The target was a carrier domain-containing protein from Paenibacillaceae, possibly a single domain of it. The site was a mostly hydrophobic helical surface with a few charged side chains, together with the adjoining loops.

Target sequence: MIQLTKEQEIMGFLRKTIANLTENPALEQELEDDQLIQQAGMDSVRIIKLIVEIELNYEIAFDDDELLTENFATLKVIGEQINQKLGVSL

Starting nanobody: EVQLVESGGGLVQAGGSLRLFCAASGFTFGDLIMAWLRQAPGKRREWVALIDYEGSTLYADSVKDRFTISRDNAKNTVSLQMNSLKPEDTAIYFCARINPNLVRLWGQGTQVTVSS

All structures and outcomes here were computed from predicted complexes, not measured. Residues are numbered sequentially along each chain, without an antibody numbering scheme.

In the starting model, the binder's CDR1 and CDR2 lay along the target helix near Val45, Ile48 and Lys49, while CDR3 reached from that helix toward target Asp64 and Leu67. From the binder's framework, Trp47 contacted target Val52, Glu55 and Leu56, and Arg44 hydrogen-bonded to the backbone of target Glu59.

In trial 1, glutamine in place of binder Val103 raised predicted binding. The valine, in CDR3, had made no steady contact, whereas glutamine hydrogen-bonded to the backbone of target Leu67. Loops often leave backbone groups exposed, and an amide side chain can pair with them as valine cannot, which probably explained the gain. The swap was carried forward.

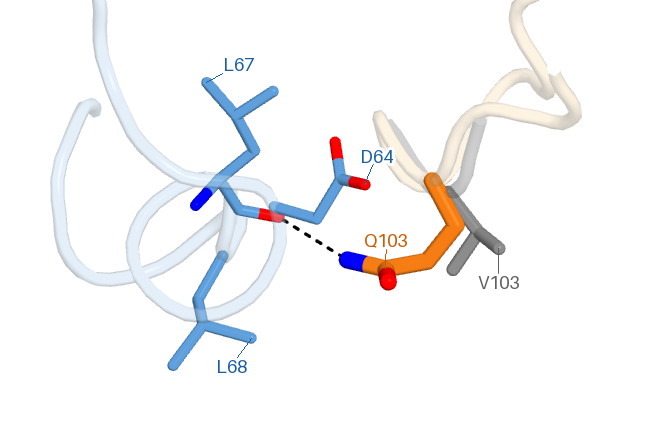
Glutamine (orange) in place of binder Val103 (gray), with target Asp64, Leu67 and Leu68 in blue. Each close-up shows one of several predicted models, with close polar atoms joined by dashes; the text follows the consensus of the predictions, so the two can differ.

Trial 2 put asparagine in place of binder Ser56 and isoleucine in place of Arg104, a change that seemed to hurt modelled binding. Position 56 only grazed target Lys49 with either residue. Arg104, in CDR3, had formed a salt bridge with target Asp64, hydrogen-bonded to the Phe62 backbone and rested against Leu67. Isoleucine kept only the Leu67 contact, so the missing polar bonds were the likelier cause. Neither swap was kept.

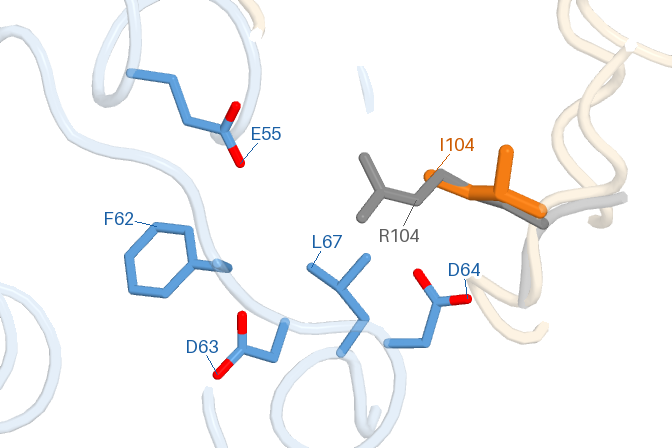
Isoleucine in place of binder Arg104, with target Phe62, Asp64 and Leu67.

Trial 3 tested glutamate in place of binder Asp52 and methionine in place of Ile98: predicted binding held. The longer acid, in CDR2, preserved the salt bridge to target Lys49 and also lay against it, while methionine took over the contact with target Ile48. Binder Leu58 and Ala60 lost contact with target Lys49 and Leu56, respectively. Conserving charge and hydrophobicity apparently sufficed, but the best design so far stayed unchanged.

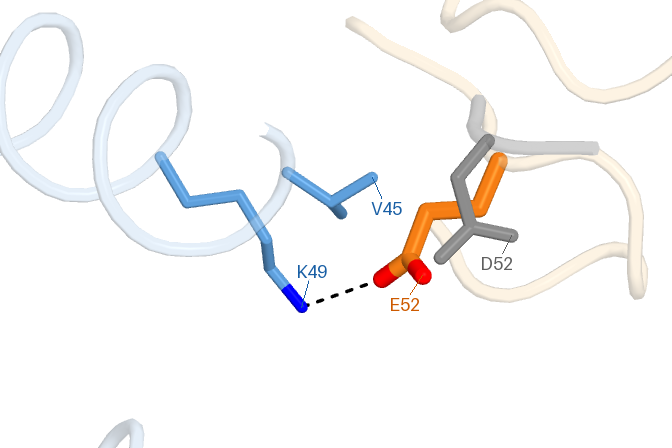
Glutamate in place of binder Asp52, with target Val45 and Lys49.

In trial 4, valine in place of binder Leu102 sharply lowered predicted binding. This CDR3 leucine had nestled among target Ile47, Ile48, Ile51, Leu67 and Thr69, and valine touched none of them steadily. The binder shifted, bringing its Pro100 and Asn101 onto the target while its Arg44 and Ala60 lost packing. Valine is hydrophobic too, so the likely trouble was that it could not reach into the patch between helix and loop. Leucine stayed.

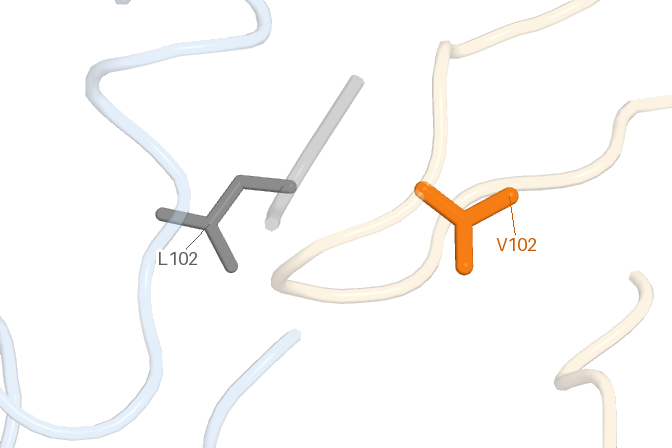
Valine in place of binder Leu102, with the old binder laid onto the new pose.

Trial 5 combined threonine in place of binder Asp52, phenylalanine in place of Tyr53 and isoleucine in place of Arg104, which seemed to hurt predicted binding badly. The salt bridges to target Lys49 and Asp64 both disappeared, as did the hydrogen bonds to the Phe62 and Leu67 backbones. Either ring at binder position 53 merely brushed target Val45. Losing charge pairs on both helix and loop plausibly explained the size of the drop, and the set was discarded.

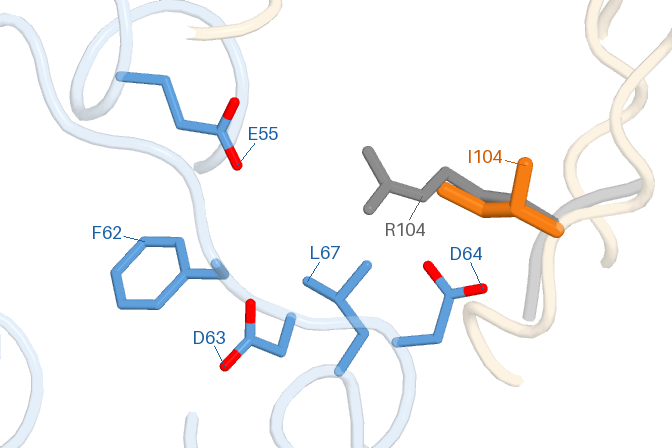
Isoleucine in place of binder Arg104, shown with target Glu55, Phe62, Asp63, Asp64 and Leu67.

Trial 6 concerned isoleucine in place of binder Thr28: computed binding held. Neither side chain at this CDR1 position made steady contact with the target, so the added hydrophobic surface presumably had no partner. The swap was not adopted.

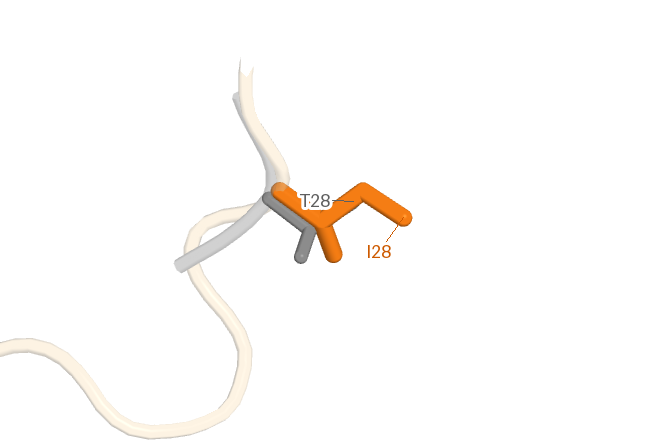
Isoleucine in place of binder Thr28, with no target residue near enough to draw.

In trial 7, phenylalanine in place of binder Tyr53 kept predicted binding steady. Tyrosine had only skimmed target Val45, and phenylalanine made no lasting contact. The hydroxyl appeared dispensable, which suggested that the other two swaps had caused the loss in trial 5. The best design so far retained tyrosine.

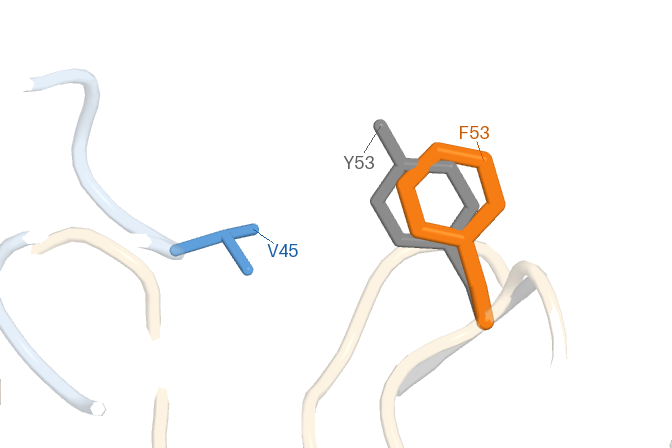
Phenylalanine in place of binder Tyr53, with target Val45.

The swap in trial 8, valine in place of binder Arg104, seemed to hurt modelled binding. Short and uncharged, valine lost the bonds to target Phe62 and Asp64 and scarcely reached Leu67. Neighbouring binder Gln103 also lost its backbone hydrogen bond. This single swap showed that the arginine mattered in the models, perhaps partly by steadying CDR3 against the target loop, and it was not kept.

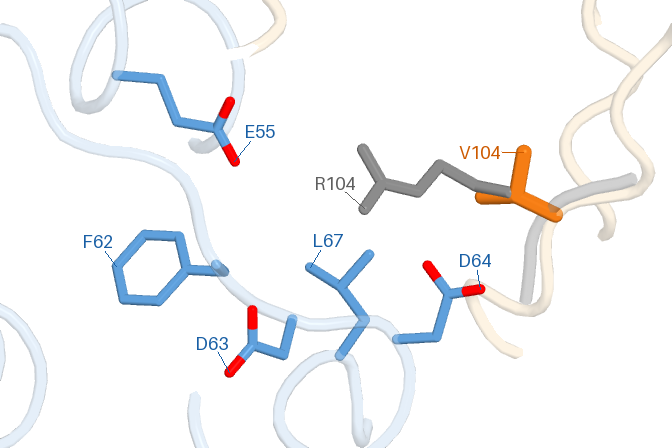
Valine in place of binder Arg104, with target Phe62, Asp64 and Leu67.

Trial 9 tested tyrosine in place of binder Leu50 and histidine in place of both Leu58 and Leu102: predicted binding worsened greatly. In CDR2, Leu50 had lain against target Lys49, and Leu58 against Lys49, Val52 and Glu53, while binder Leu102 had occupied the hydrophobic patch. The variant could not be placed reliably, so its contacts were unknown. Rigid, more polar rings may have fitted poorly, but no single swap could be blamed. All three leucines stayed.

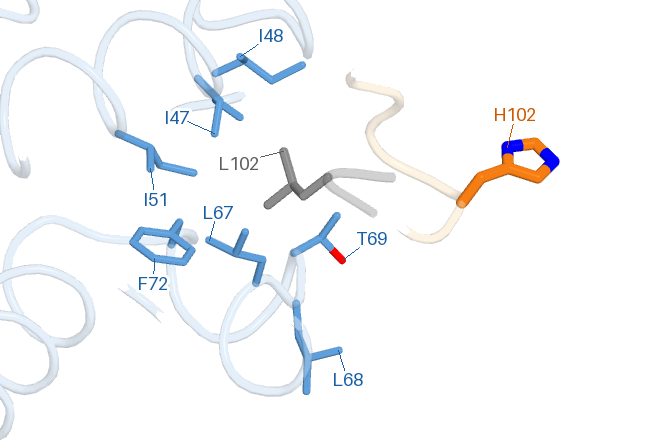
Histidine in place of binder Leu102, laid onto the earlier design's pose, with target Ile47, Ile48, Ile51, Leu67 and Phe72.

In trial 10, isoleucine in place of binder Phe29, with valine in place of both Ile33 and Ile98, raised predicted binding. Position 29 had no steady contact before or after. The valines kept the isoleucines' partners, Val33 touching target Val45 and Ile48, and Val98 touching Ile48. Binder Gln103 gained a hydrogen bond to the backbone of target Asp64, although binder Ala60 left target Leu56. Smaller side chains may have seated the binder more snugly on the helix, but their effects were not separated. All three swaps were carried forward.

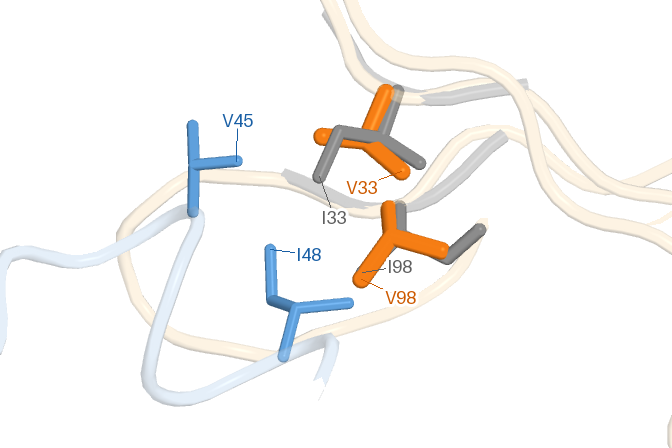
Valines in place of binder Ile33 and Ile98, with target Val45 and Ile48.

Trial 11 put isoleucine back in place of binder Val33 and Val98, with asparagine in place of Tyr53, and the change seemed to hurt computed binding. The isoleucines met the same target residues as the valines. Tyr53 had by now settled against target Val45, which asparagine hardly reached. Binder Leu102 gained contacts with target Leu68 and Phe72, but binder Leu50 and Leu58 lost Lys49 and Val52, respectively. Looser CDR2 packing was one possible cause, and the swaps were dropped.

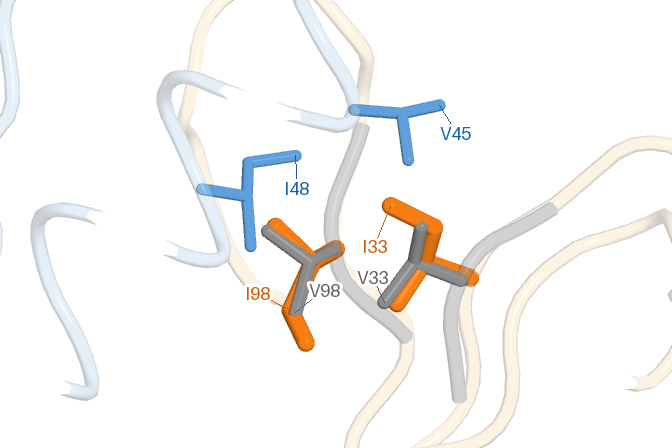
Isoleucines in place of binder Val33 and Val98, with target Val45 and Ile48.

Trial 12 examined proline in place of binder Leu32, asparagine in place of Tyr53 and isoleucine in place of Val98: predicted binding held. Position 32 stayed off the interface, asparagine again only grazed target Val45, and isoleucine still met Ile48. Binder Gln103 lost its bond to target Asp64. Comparison with trial 11 hinted that valine mattered more at position 33 than at 98, though the proline clouded that inference. The best design so far was unchanged.

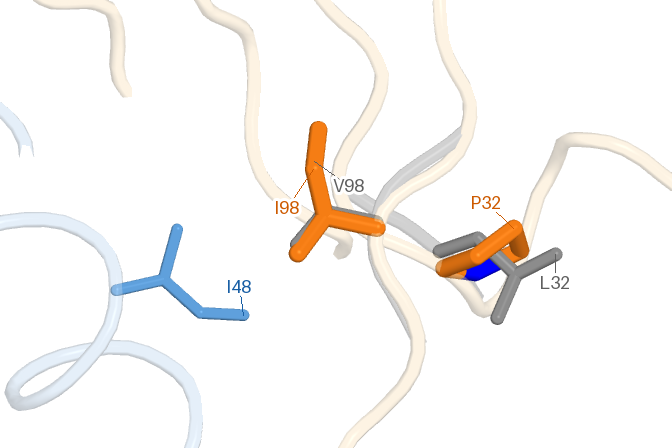
Isoleucine in place of binder Val98 and proline in place of Leu32, with target Ile48.

In trial 13, tyrosine in place of binder Leu32 and histidine in place of Tyr53 raised predicted binding. Neither residue at CDR1 position 32 touched the target steadily, and histidine met target Val45 more lightly than tyrosine had. The contacts did not explain the gain. Both swaps were carried forward.

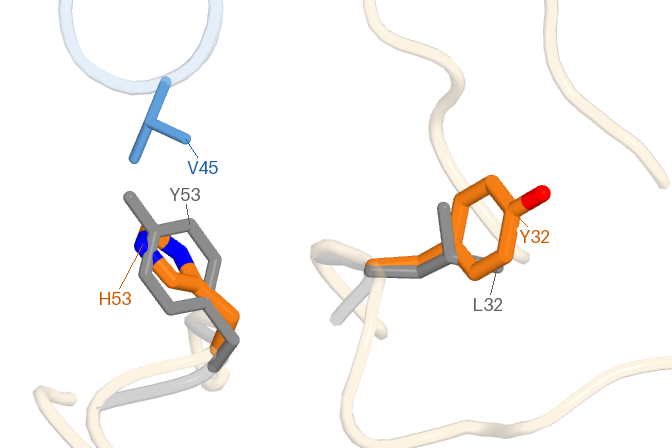
Histidine in place of binder Tyr53 and tyrosine in place of Leu32, with target Val45.

Trial 14 brought asparagine in place of binder Ser56, phenylalanine in place of Asn99 and serine in place of Gln103, which seemed to hurt modelled binding severely. Ser56 and Asn99 had only brushed target Lys49 and Ile48, respectively, whereas Gln103 had bonded to the backbone of target Asp64 and Leu67. No trustworthy arrangement of the new complex emerged. Serine may have been too short for those bonds, or phenylalanine may have crowded CDR3. None of the swaps was kept.

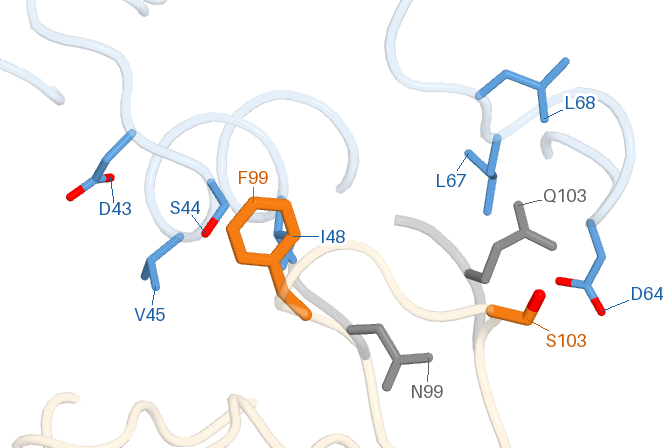
Serine in place of binder Gln103 and phenylalanine in place of Asn99, laid onto the earlier design's pose, with target Val45, Ile48, Asp64 and Leu67.

Trial 15 tested serine in place of binder Arg104: predicted binding worsened. Serine kept none of arginine's contacts, and binder Trp106 also lost a hydrogen bond to target Asp64. Closer contact between binder His53 and target Val45 did not compensate. A small polar residue thus fell short as the hydrophobic ones had, suggesting a need for length and positive charge. Arginine stayed.

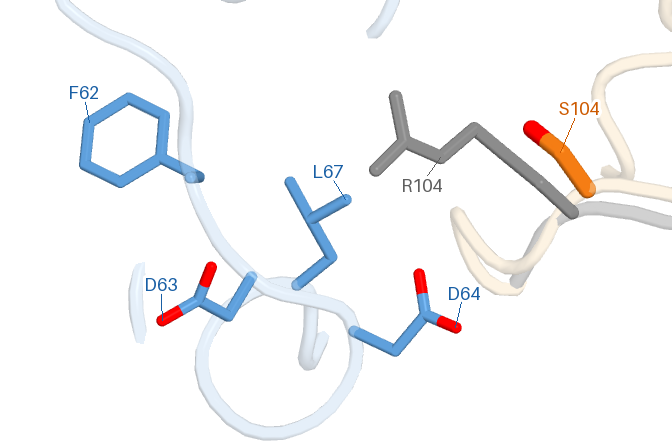
Serine in place of binder Arg104, with target Phe62, Asp63, Asp64 and Leu67.

In trial 16, lysine in place of binder Tyr59 and aspartate in place of Asn101 kept predicted binding steady. Lysine gave up a faint contact with target Leu56, and aspartate skirted target Leu67 and Thr69 as asparagine had. Both new charges were probably too peripheral to matter, and neither was adopted.

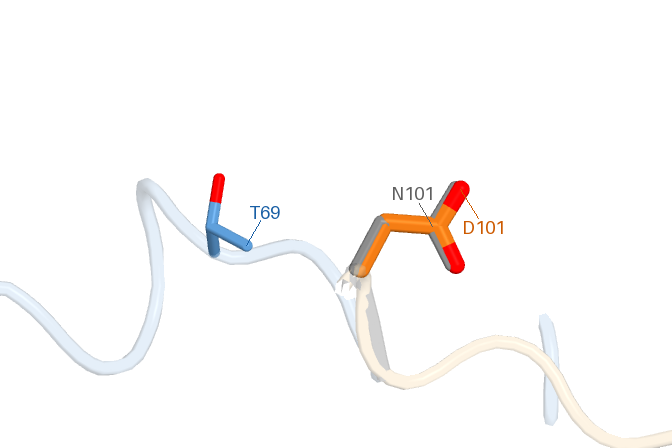
Aspartate in place of binder Asn101, with target Thr69.

The best design overall came from trial 13 and was predicted to bind far better than the start, with a confidently modelled interface. Its new residues were Ile29, Tyr32, Val33, His53, Val98 and Gln103.

Final nanobody: EVQLVESGGGLVQAGGSLRLFCAASGFTIGDYVMAWLRQAPGKRREWVALIDHEGSTLYADSVKDRFTISRDNAKNTVSLQMNSLKPEDTAIYFCARVNPNLQRLWGQGTQVTVSS

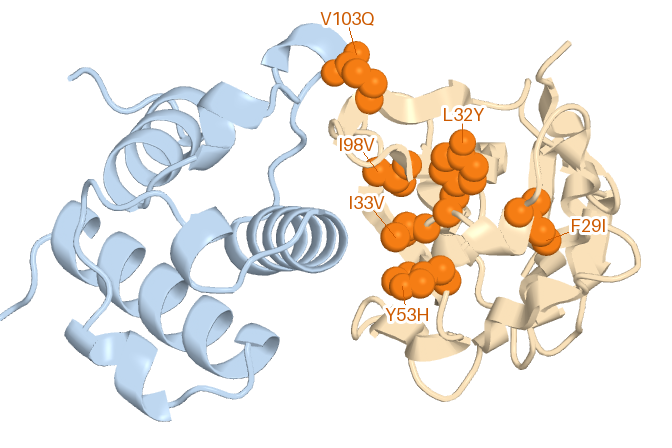
The whole final complex, with the target pale blue, the binder pale orange and side chains that differ from the start as orange spheres.

Against this target, the predictions favored a CDR3 that combined hydrophobic reach with polar bonds. Binder Leu102 filled the patch formed by target Ile47, Ile51, Leu67, Thr69 and Phe72. Binder Gln103 offered an amide to the target loop's backbone, and the long, positive Arg104 engaged target Asp64 and Phe62.

Along the helix, they favored an acid at binder position 52 facing target Lys49, leucines at 50 and 58, and compact hydrophobic residues at 33 and perhaps 98, although this evidence came from combined swaps. Framework Arg44, Trp47, Ala60 and Trp106 completed the interface and were never varied. The changes to avoid, by these predictions, were shortening Leu102, trading the interface leucines together for polar rings, and stripping away the salt bridges or the hydrogen bonds to the target's loop backbone.